A tryptophan near the end of the target chain sits at the heart of this site, with side chains from two binder helices and a loop gathered around it. The target is a VOC family protein from Microbacterium, and its partner is an 87-residue minibinder. All structures and binding effects here are model predictions, so experiments might tell a different story.

The target sequence: MTIPVRLGPPEHLGLVVSDIEAALGRFRALGHRFAPVTEPLARIRRPGGAVEETPLRYATSGGELPYVKLIQEVPESFWQQDRPGVPWHHVTYWAYDLDEATARLVADGFAVEADGLEPDDRVRYRFLRTPEGARIELGLRVNRDAFEAWAGEAI

The starting binder: GLSRKEGVKAFLRSQVEGGDDGSEEEKKAKEAVDELFKIIDDDDQSEDNFDVNQPEFKEANQKAQKIIRAFQIDAVKRRKEREEEEQ

Predicted starting complex, target first:
Amino acid sequence: MTIPVRLGPPEHLGLVVSDIEAALGRFRALGHRFAPVTEPLARIRRPGGAVEETPLRYATSGGELPYVKLIQEVPESFWQQDRPGVPWHHVTYWAYDLDEATARLVADGFAVEADGLEPDDRVRYRFLRTPEGARIELGLRVNRDAFEAWAGEAI
Amino acid sequence: GLSRKEGVKAFLRSQVEGGDDGSEEEKKAKEAVDELFKIIDDDDQSEDNFDVNQPEFKEANQKAQKIIRAFQIDAVKRRKEREEEEQ
């Protein structure tokens, strides 16, 4: 029996870029508007691994889905480009239940790559790889409205 | 769904979650978020028209993000210290 995973449409394309200010300028020239740069501490835990903590800088465009999220590359971290000059990092979907969505995707051949953690180690989001090597992010659906208000429909 | 102002506040509030001991860094981060809430509340636009890029808000948010990052780093450090004391 196949139970559909209720992910909805892709929320954003995450691009890790060598120079976020330059990338912002280029995407603005294409008509994107961005919310202000946000600077969180990202906390990533790989299966069986220690938590990697990385100060990030990112900005997300709004408008029609999917949004563009530009992330300043941090070398030697989860937020490094796979190859120099290749910015594609992930596609994000919202999940009602991370564990249910993960189990369904793993049964379909995806591999869990990492958890994104709150300061108290609760899982906020999760990265998985398709068998072809593409990375997806599952975010908790309860956070969608706040994220989209921030990213904005302001044009 | 949330109005634009409600959603922006929820996003900001989420950035200061995870603290549990009332540290100086937590207090400063929550105060920085409260300053942003004042700008949102003082804006005369409807609930659905708040612009996160307006100069006053953008400048305040830039300062707030540094304070929030410091809080997040401190919260993790304090958690690690408690775990070490329990050994």
């Amino acid at each position: 029996m196949t139970i559909p995973v209720r992910l909805g449409p892709p929320e954003h394309l995450g691009l890790v870029v060598s120079d976020i200010e330059a990338a912002l300028g280029r995407f603005r020239a294409l008509g994107h508007r961005f919310a202000p740069v946000t600077e969180p501490l990202a906390r990533i835990r790989r299966p069986g691994g220690a938590v990697e903590e990385t100060p990030l800088r990112y900005a997300t465009s709004g408008g029609e889905l999917p949004y563009v999220k530009l992330i300043q590359e941090v070398p030697e971290s989860f937020w490094q480009q796979d190859r120099p000059g290749v910015p594609w990092h992930h596609v994000t979907y919202w999940a009602y239940d991370l564990d249910e969505a993960t189990a369904r995707l793993v049964a379909d051949g995806f591999a869990v790559e990492a958890d994104g953690l709150e300061p108290d180690d609760r899982v906020r989001y999760r990265f998985l790889r398709t068998p072809e090597g593409a990375r997806i992010e599952l975010g908790l659906r309860v956070n969608r409205d706040a994220f989209e208000a921030w990213a904005g429909e302001a044009i | 769904g949330l109005s634009r102002k409600e959603g922006v506040k929820a996003f900001l509030r989420s950035q200061v979650e995870g603290g549990d001991d009332g540290s100086e860094e937590e207090k400063k981060a929550k105060e920085a978020v409260d300053e942003l809430f004042k700008i949102i509340d003082d804006d005369d636009q409807s609930e659905d028209n708040f612009d996160v890029n307006q100069p006053e808000f953008k400048e305040a948010n830039q300062k707030a993000q540094k304070i929030i990052r410091a809080f997040q780093i401190d919260a993790v450090k304090r958690r690690k210290e408690r775990e070490e004391e329990e050994q």

That tryptophan is the target's W150. Each mutant is built on, and compared with, the best design so far, called the template.

Binder V8, in helix 1, rests against target A149 and W150, while I73, in helix 3, leans on target L41. Is V8→I/I73→Y worth making? Probably, yes: a gain in binding is predicted. Both new side chains keep the same partners, and binder R79 picks up a hydrogen bond to the backbone of target P119. The larger residues may cover these nonpolar patches more fully, though neither swap can be credited alone. Both go into the template.

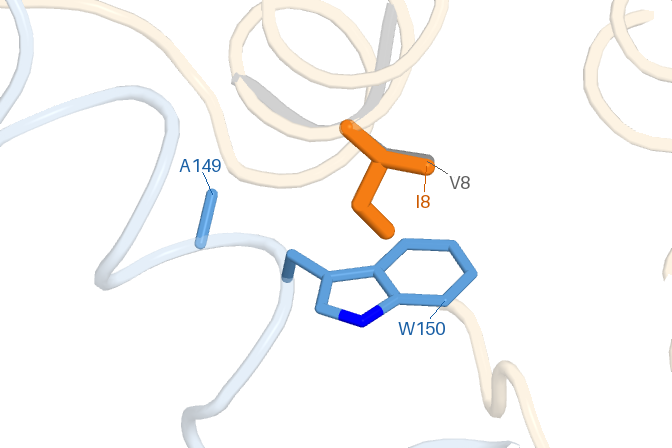
The V8→I swap, with the old side chain in gray, the new one in orange, and target A149 and W150 in blue. In every panel, a dashed line is a polar contact in that particular model; the text counts only contacts that most of the models share.

In helix 3, binder Q72 touches target L41 and hydrogen bonds to its backbone. Binder R79, besides its bond to P119, contacts target D120 and forms a salt bridge with D121. Would binding be better or worse after Q72→R/R79→H? Far worse, by prediction. No reliable bound structure emerges. Disrupted backbone hydrogen bonds are a possible cause, but the two swaps cannot be separated here.

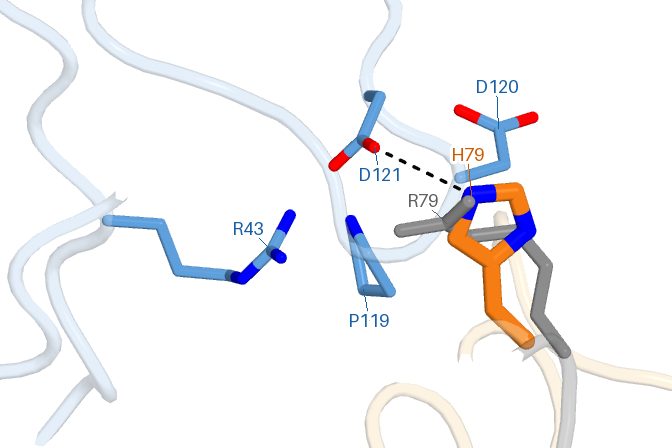
R79→H beside target R43, P119, D120 and D121.

From a binder loop, V52 nestles against target A35, P36 and W150. What does V52→L do to binding? It is predicted to impair it severely, and the binder can no longer be placed with confidence. Leucine is longer and branches farther from the backbone, so it may not fit a space that suits valine.

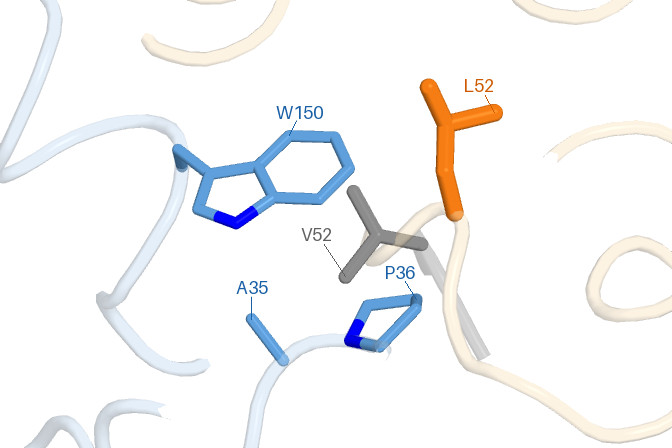
V52→L laid onto the template's pose, with target A35, P36 and W150.

Binder I8 sits on target A149 and W150. Binder R69, in helix 3, forms a salt bridge with target E39, lies against P55, and hydrogen bonds to the backbones of E39 and L56. Does I8→V/R69→E strengthen, weaken or preserve binding? It weakens it greatly, by the computed estimate, leaving no trustworthy picture of the complex. Valine was already compatible with the starting interface, so suspicion falls on the charge reversal. Glutamate cannot donate arginine's hydrogen bonds, and it would face another negative charge in E39.

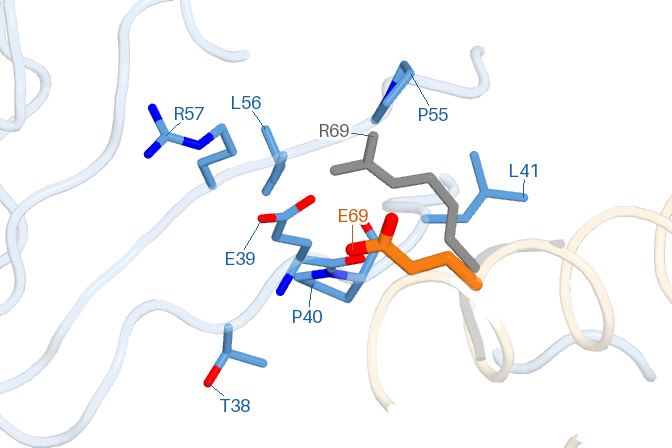
R69→E laid onto the template's pose, with target residues including E39, P55 and L56.

Binder R79 pairs with target D121, touches D120 and bonds to the P119 backbone, with the positive charge of target R43 nearby. Does R79→N weaken binding? No, it is predicted to strengthen it. Asparagine gives up the salt bridge but keeps the bond to P119, and binder A75 now settles against that proline. Relief from repulsion by R43 plausibly outweighs the lost charge pair. This mutant becomes the template.

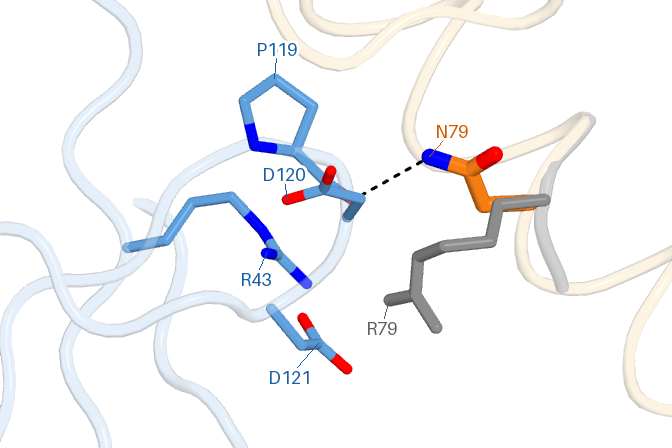
R79→N among target R43, P119, D120 and D121.

Binder N61, in helix 3, only grazes target P36, V37 and W150. Would skipping N61→Y mean missing a better binder? Yes, this one is expected to bind better. The tyrosine ring lies against P36 and W150, and the residue hydrogen bonds to target T38. Binder K58 also gains a contact with P36, while binder L12 eases away from W150. Proline and tryptophan are good partners for an aromatic ring, which probably fills space that asparagine left open. Y61 joins the template.

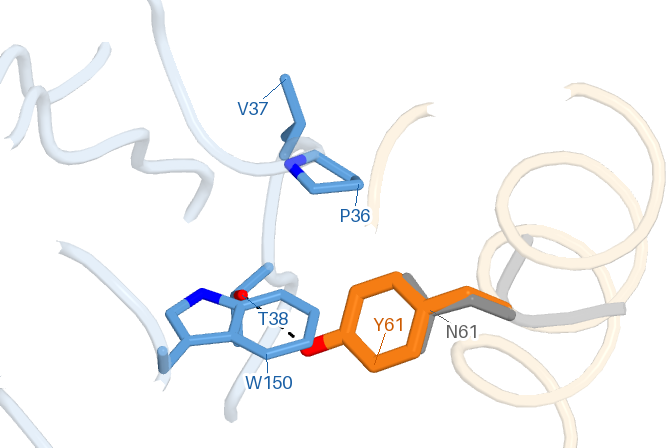
N61→Y with target P36, V37, T38 and W150.

Binder A10, in helix 1, just reaches target A146, and binder A75, in helix 3, rests on target P119. Is A10→I/A75→Y worth making? Probably not; binding is predicted to fall sharply. Isoleucine makes fuller contact with A146 and tyrosine spreads over target P119 and D120, but binder N79 loses its hydrogen bond to the P119 backbone. The bulky ring may be crowding that target loop, although the isoleucine could share the blame.

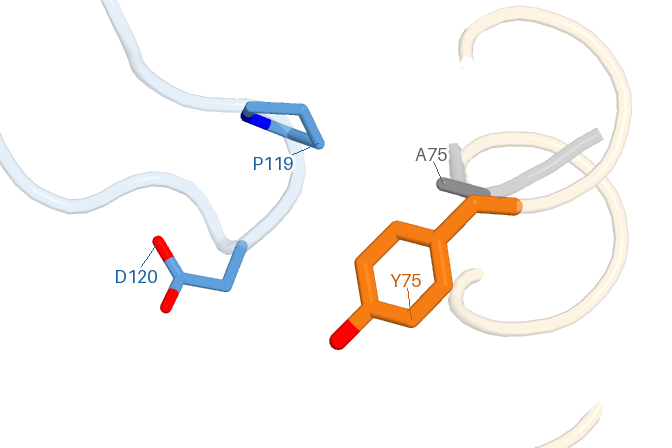
A75→Y next to target P119 and D120.

Back in helix 1, binder I8 touches both A149 and W150 of the target. Would binding be better or worse after I8→L? Much worse, according to the prediction. Leucine still meets W150 but loses A149 in this structure. The two side chains are equal in size and similarly greasy, so shape is the likely issue. As at position 52, a branch close to the backbone seems to suit the space beside the tryptophan.

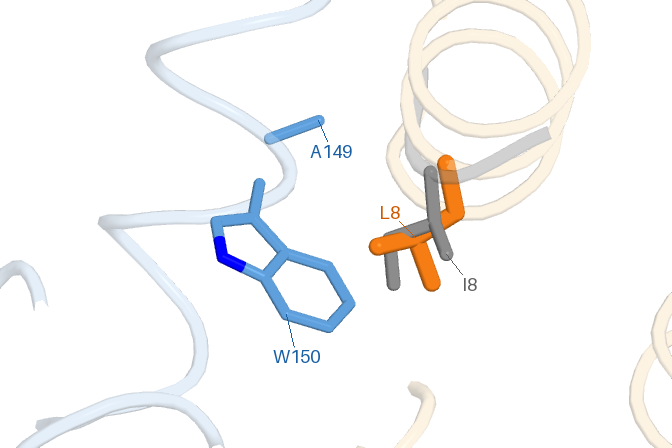
I8→L against target A149 and W150.

Binder V76, in helix 3, lies against target R43 and P119. Briefly, what does V76→L do to binding? It impairs it badly in the model. Leucine keeps R43 but trades P119 for target L41 and E53. The longer side chain appears to point toward the target's strands instead of the proline's loop, and its new neighbors may be a poor substitute for the snug fit of valine.

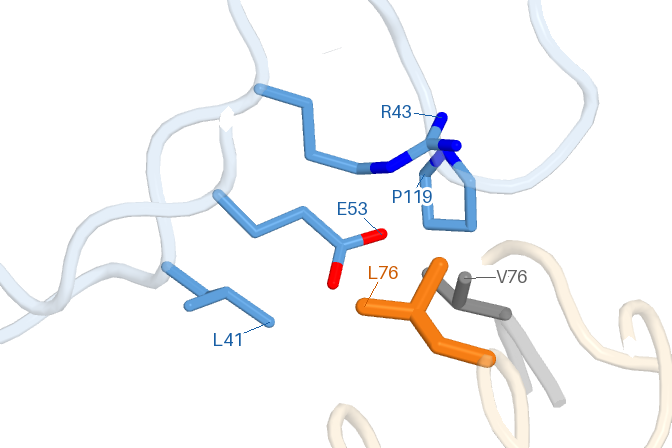
V76→L with target L41, R43, E53 and P119.

Binder A10 brushes target A146, while binder K66, in helix 3, makes a salt bridge with target E39. Does A10→V/K66→R strengthen, weaken or preserve binding? It roughly preserves it, by the computed estimate. Valine sits more firmly on A146, arginine finds no lasting partner, and binder L2 loses touch with target D145. Small gains and losses may cancel, or neither position may matter much. The template stays as it is.

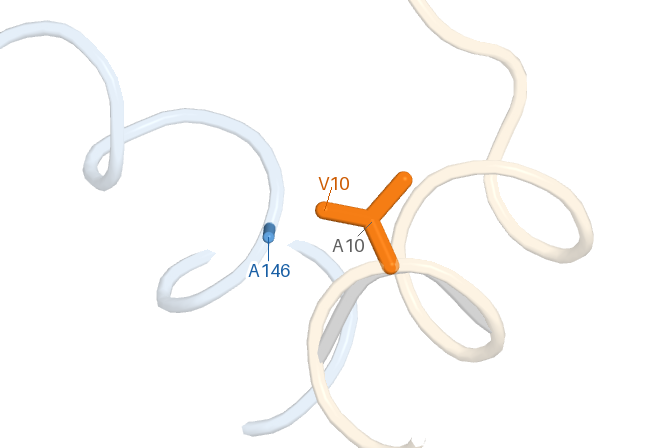
A10→V beside target A146.

Binder Q72 contacts target L41 and bonds to its backbone, and one helical turn away A75 meets target P119. Does Q72→N/A75→S weaken binding? Yes, the predicted loss is large. Asparagine still touches L41 but bonds to the backbone of target E39 instead, and serine leaves P119. Binder N79 now bonds to target E53, while binder K58 and Q65 lose their contacts with target P36 and T38, respectively. Changes so widely spread suggest that helix 3 has shifted, though either swap could be responsible.

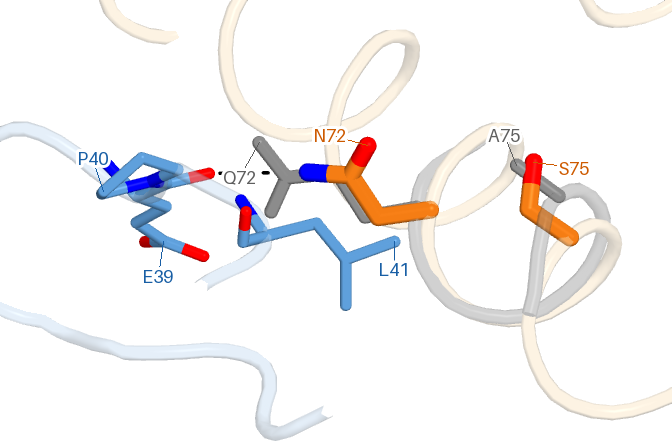
Q72→N/A75→S with the template laid onto the mutant's pose, showing target E39, P40 and L41.

Q72→I puts a nonpolar side chain in place of the same binder glutamine, which touches and hydrogen bonds to target L41. Would leaving it out mean missing a better binder? No, modelled binding declines. Isoleucine contacts both L41 and target P119, but its side chain cannot make the hydrogen bond. Since this swap comes alone, it suggests that glutamine's bond to the L41 backbone is worth more than the added nonpolar contact.

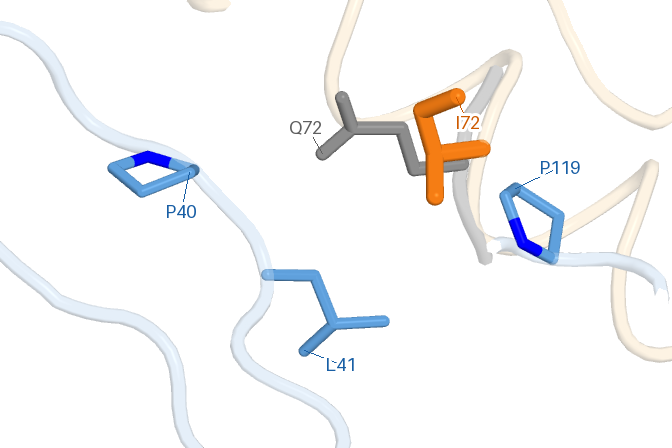
Q72→I near target P40, L41 and P119.

Binder G18 lies in a loop, in only faint contact with target P119 and D120. Is G18→M worth a try? Probably not; binding is predicted to drop. Methionine does reach P119, but binder Q72 no longer rests against target L41. Glycine allows backbone shapes that other residues find difficult, so the new contact may come at the price of a strained loop.

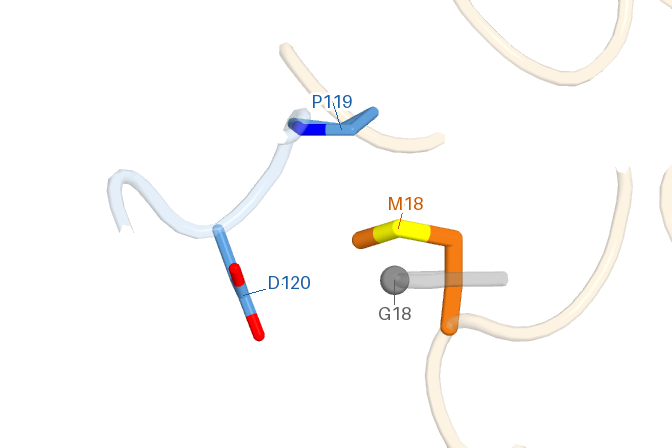
G18→M alongside target P119 and D120.

Binder L12, in helix 1, now only skims target W150. Would the binder do better or worse after L12→E? Far worse, the prediction says, and no convincing bound arrangement is found. Losing so slight a contact hardly explains that. More likely a charge is unwelcome at the edge of the nonpolar cluster around W150, or the leucine helps hold the binder's own helices together.

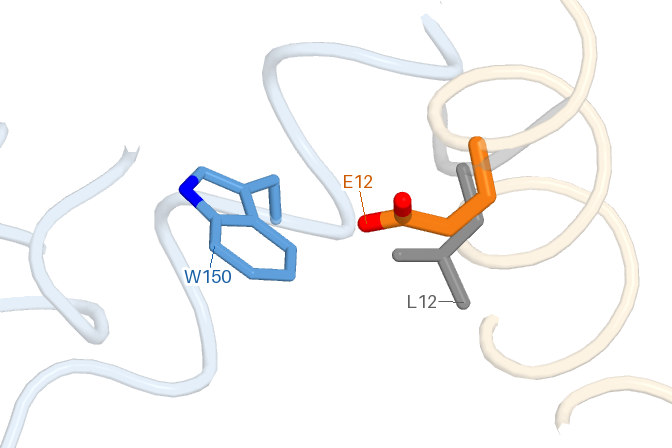
L12→E next to target W150.

In a binder loop, E17 sits close to another negative charge, target E118. What is the effect of E17→M on binding? Essentially none is predicted. The like-charge pairing disappears, and methionine makes only glancing contact with target P119. Elsewhere, binder R4 and N49 gain hydrogen bonds to the backbones of target E153 and I155, with no net benefit. Perhaps water already screens the two glutamates well enough that there is little to gain. The template keeps E17.

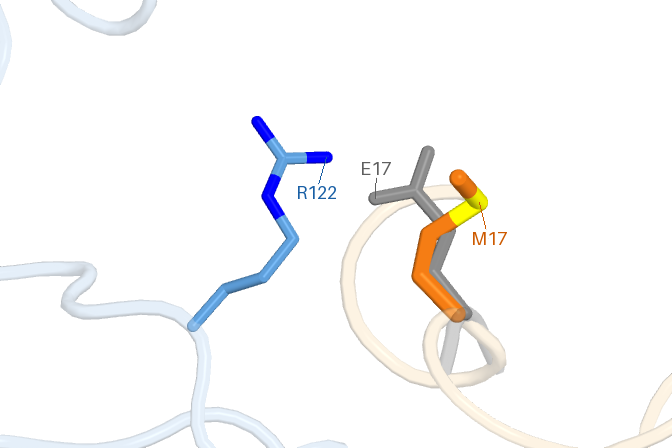
E17→M shown with target R122.

Binder Q65, in helix 3, lies along target T38 and E39 and hydrogen bonds to the E39 backbone, while A75 touches target P119. Does Q65→N/A75→M strengthen, weaken or preserve binding? It weakens it considerably, by the computed estimate. Asparagine loses those contacts and bonds to the backbone of target V37 instead, while methionine stays on P119. A side chain one carbon shorter probably cannot span the gap to E39. Still, every mutant that replaces A75 has so far fared poorly, so the methionine may contribute too.

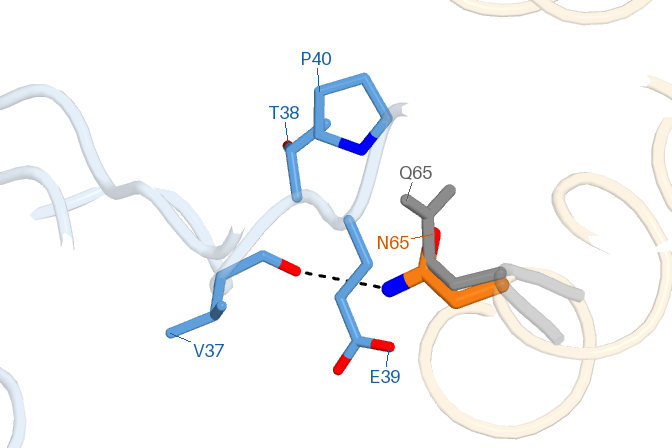
Q65→N with target V37, T38, E39 and P40.

Binder I8 contacts target A149 and W150, and binder Y61 rests on target P36 and W150 while hydrogen bonding to T38. Does I8→L/Y61→F weaken binding? Yes, it is predicted to. Phenylalanine keeps the ring contacts and touches T38, but has no hydroxyl to bond with it. Leucine this time reaches both A149 and W150, so a missing A149 contact cannot be its whole problem. Because I8→L alone does even worse, this mutant does not show that the tyrosine hydroxyl is needed.

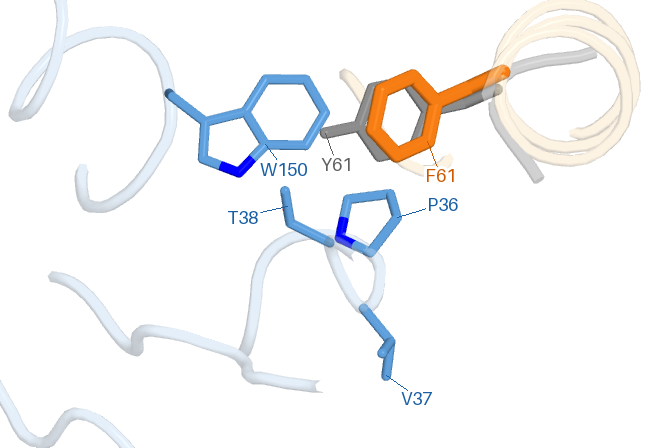
Y61→F among target P36, V37, T38 and W150.

Binder D51, in the loop beside V52, places its negative charge near target E153. Would passing over D51→R mean missing a better binder? No, binding is expected to decline steeply. Arginine touches target E153 and I155 without forming a salt bridge. Farther off, binder R4 loses its bond to the backbone of target G152, and binder R69 loses both its contact with target P55 and its bond to the L56 backbone. The long side chain may nudge the binder out of position, costing more than the charge reversal earns.

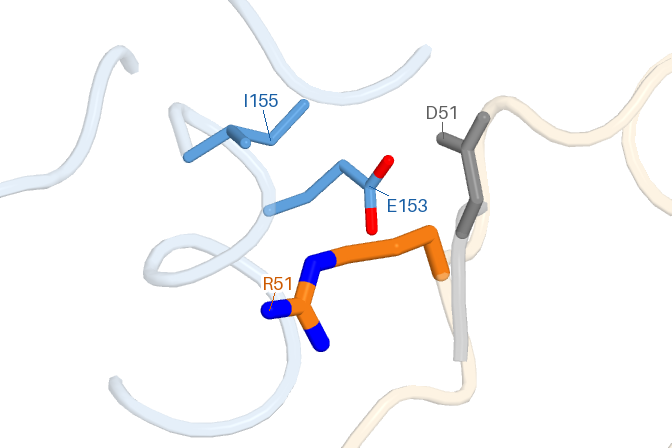
D51→R beside target E153 and I155.

The best design overall is therefore the template carrying V8→I/N61→Y/I73→Y/R79→N. It is predicted to bind far better than the starting binder, and its interface is modelled with confidence.

Its sequence: GLSRKEGIKAFLRSQVEGGDDGSEEEKKAKEAVDELFKIIDDDDQSEDNFDVNQPEFKEAYQKAQKIIRAFQYDAVKRNKEREEEEQ

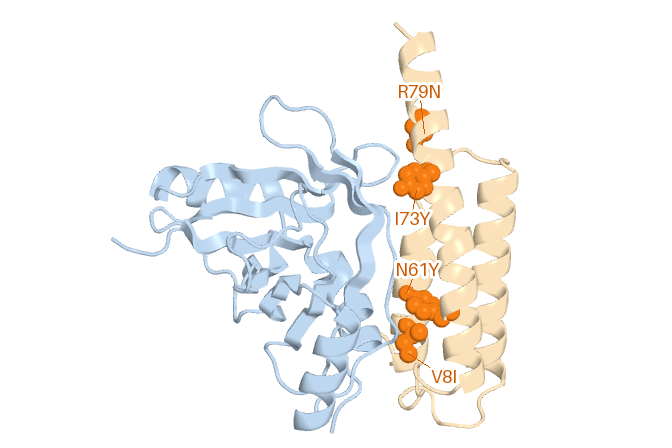
The final complex, with the target in pale blue, the binder in pale orange, and the side chains that differ from the start as orange spheres.

What does this target want from a binder? Around target W150, the predictions favor a closely fitted nonpolar cluster, made of binder I8, F11, V52, F57 and Y61. An aromatic ring at 61 is a gain that can be traced to a single swap. Positions 8 and 52 do best with isoleucine and valine, both branched close to the backbone, and nearby position 12 is better left as leucine than given a negative charge.

Along target E39 to L41, the predictions favor long polar side chains on helix 3 that can reach the target's backbone: glutamine at 65 and 72, and arginine at 69, which also pairs with the charge of E39. Binder Y73 covers L41, though its benefit is seen only together with I8. Near target P119 the preference is for compact residues, with alanine at 75, valine at 76 and a neutral asparagine at 79 to bond to the backbone.

The swaps to avoid, by these predictions, are leucine at 8, 52 or 76, methionine at 18, arginine at 51 and, probably, an acid at 69 or shorter amides at 65 and 72. Extra contacts and the removal of like-charge pairs do not reliably help here. The favored designs fill open space while keeping the hydrogen bonds to the target's backbone in place.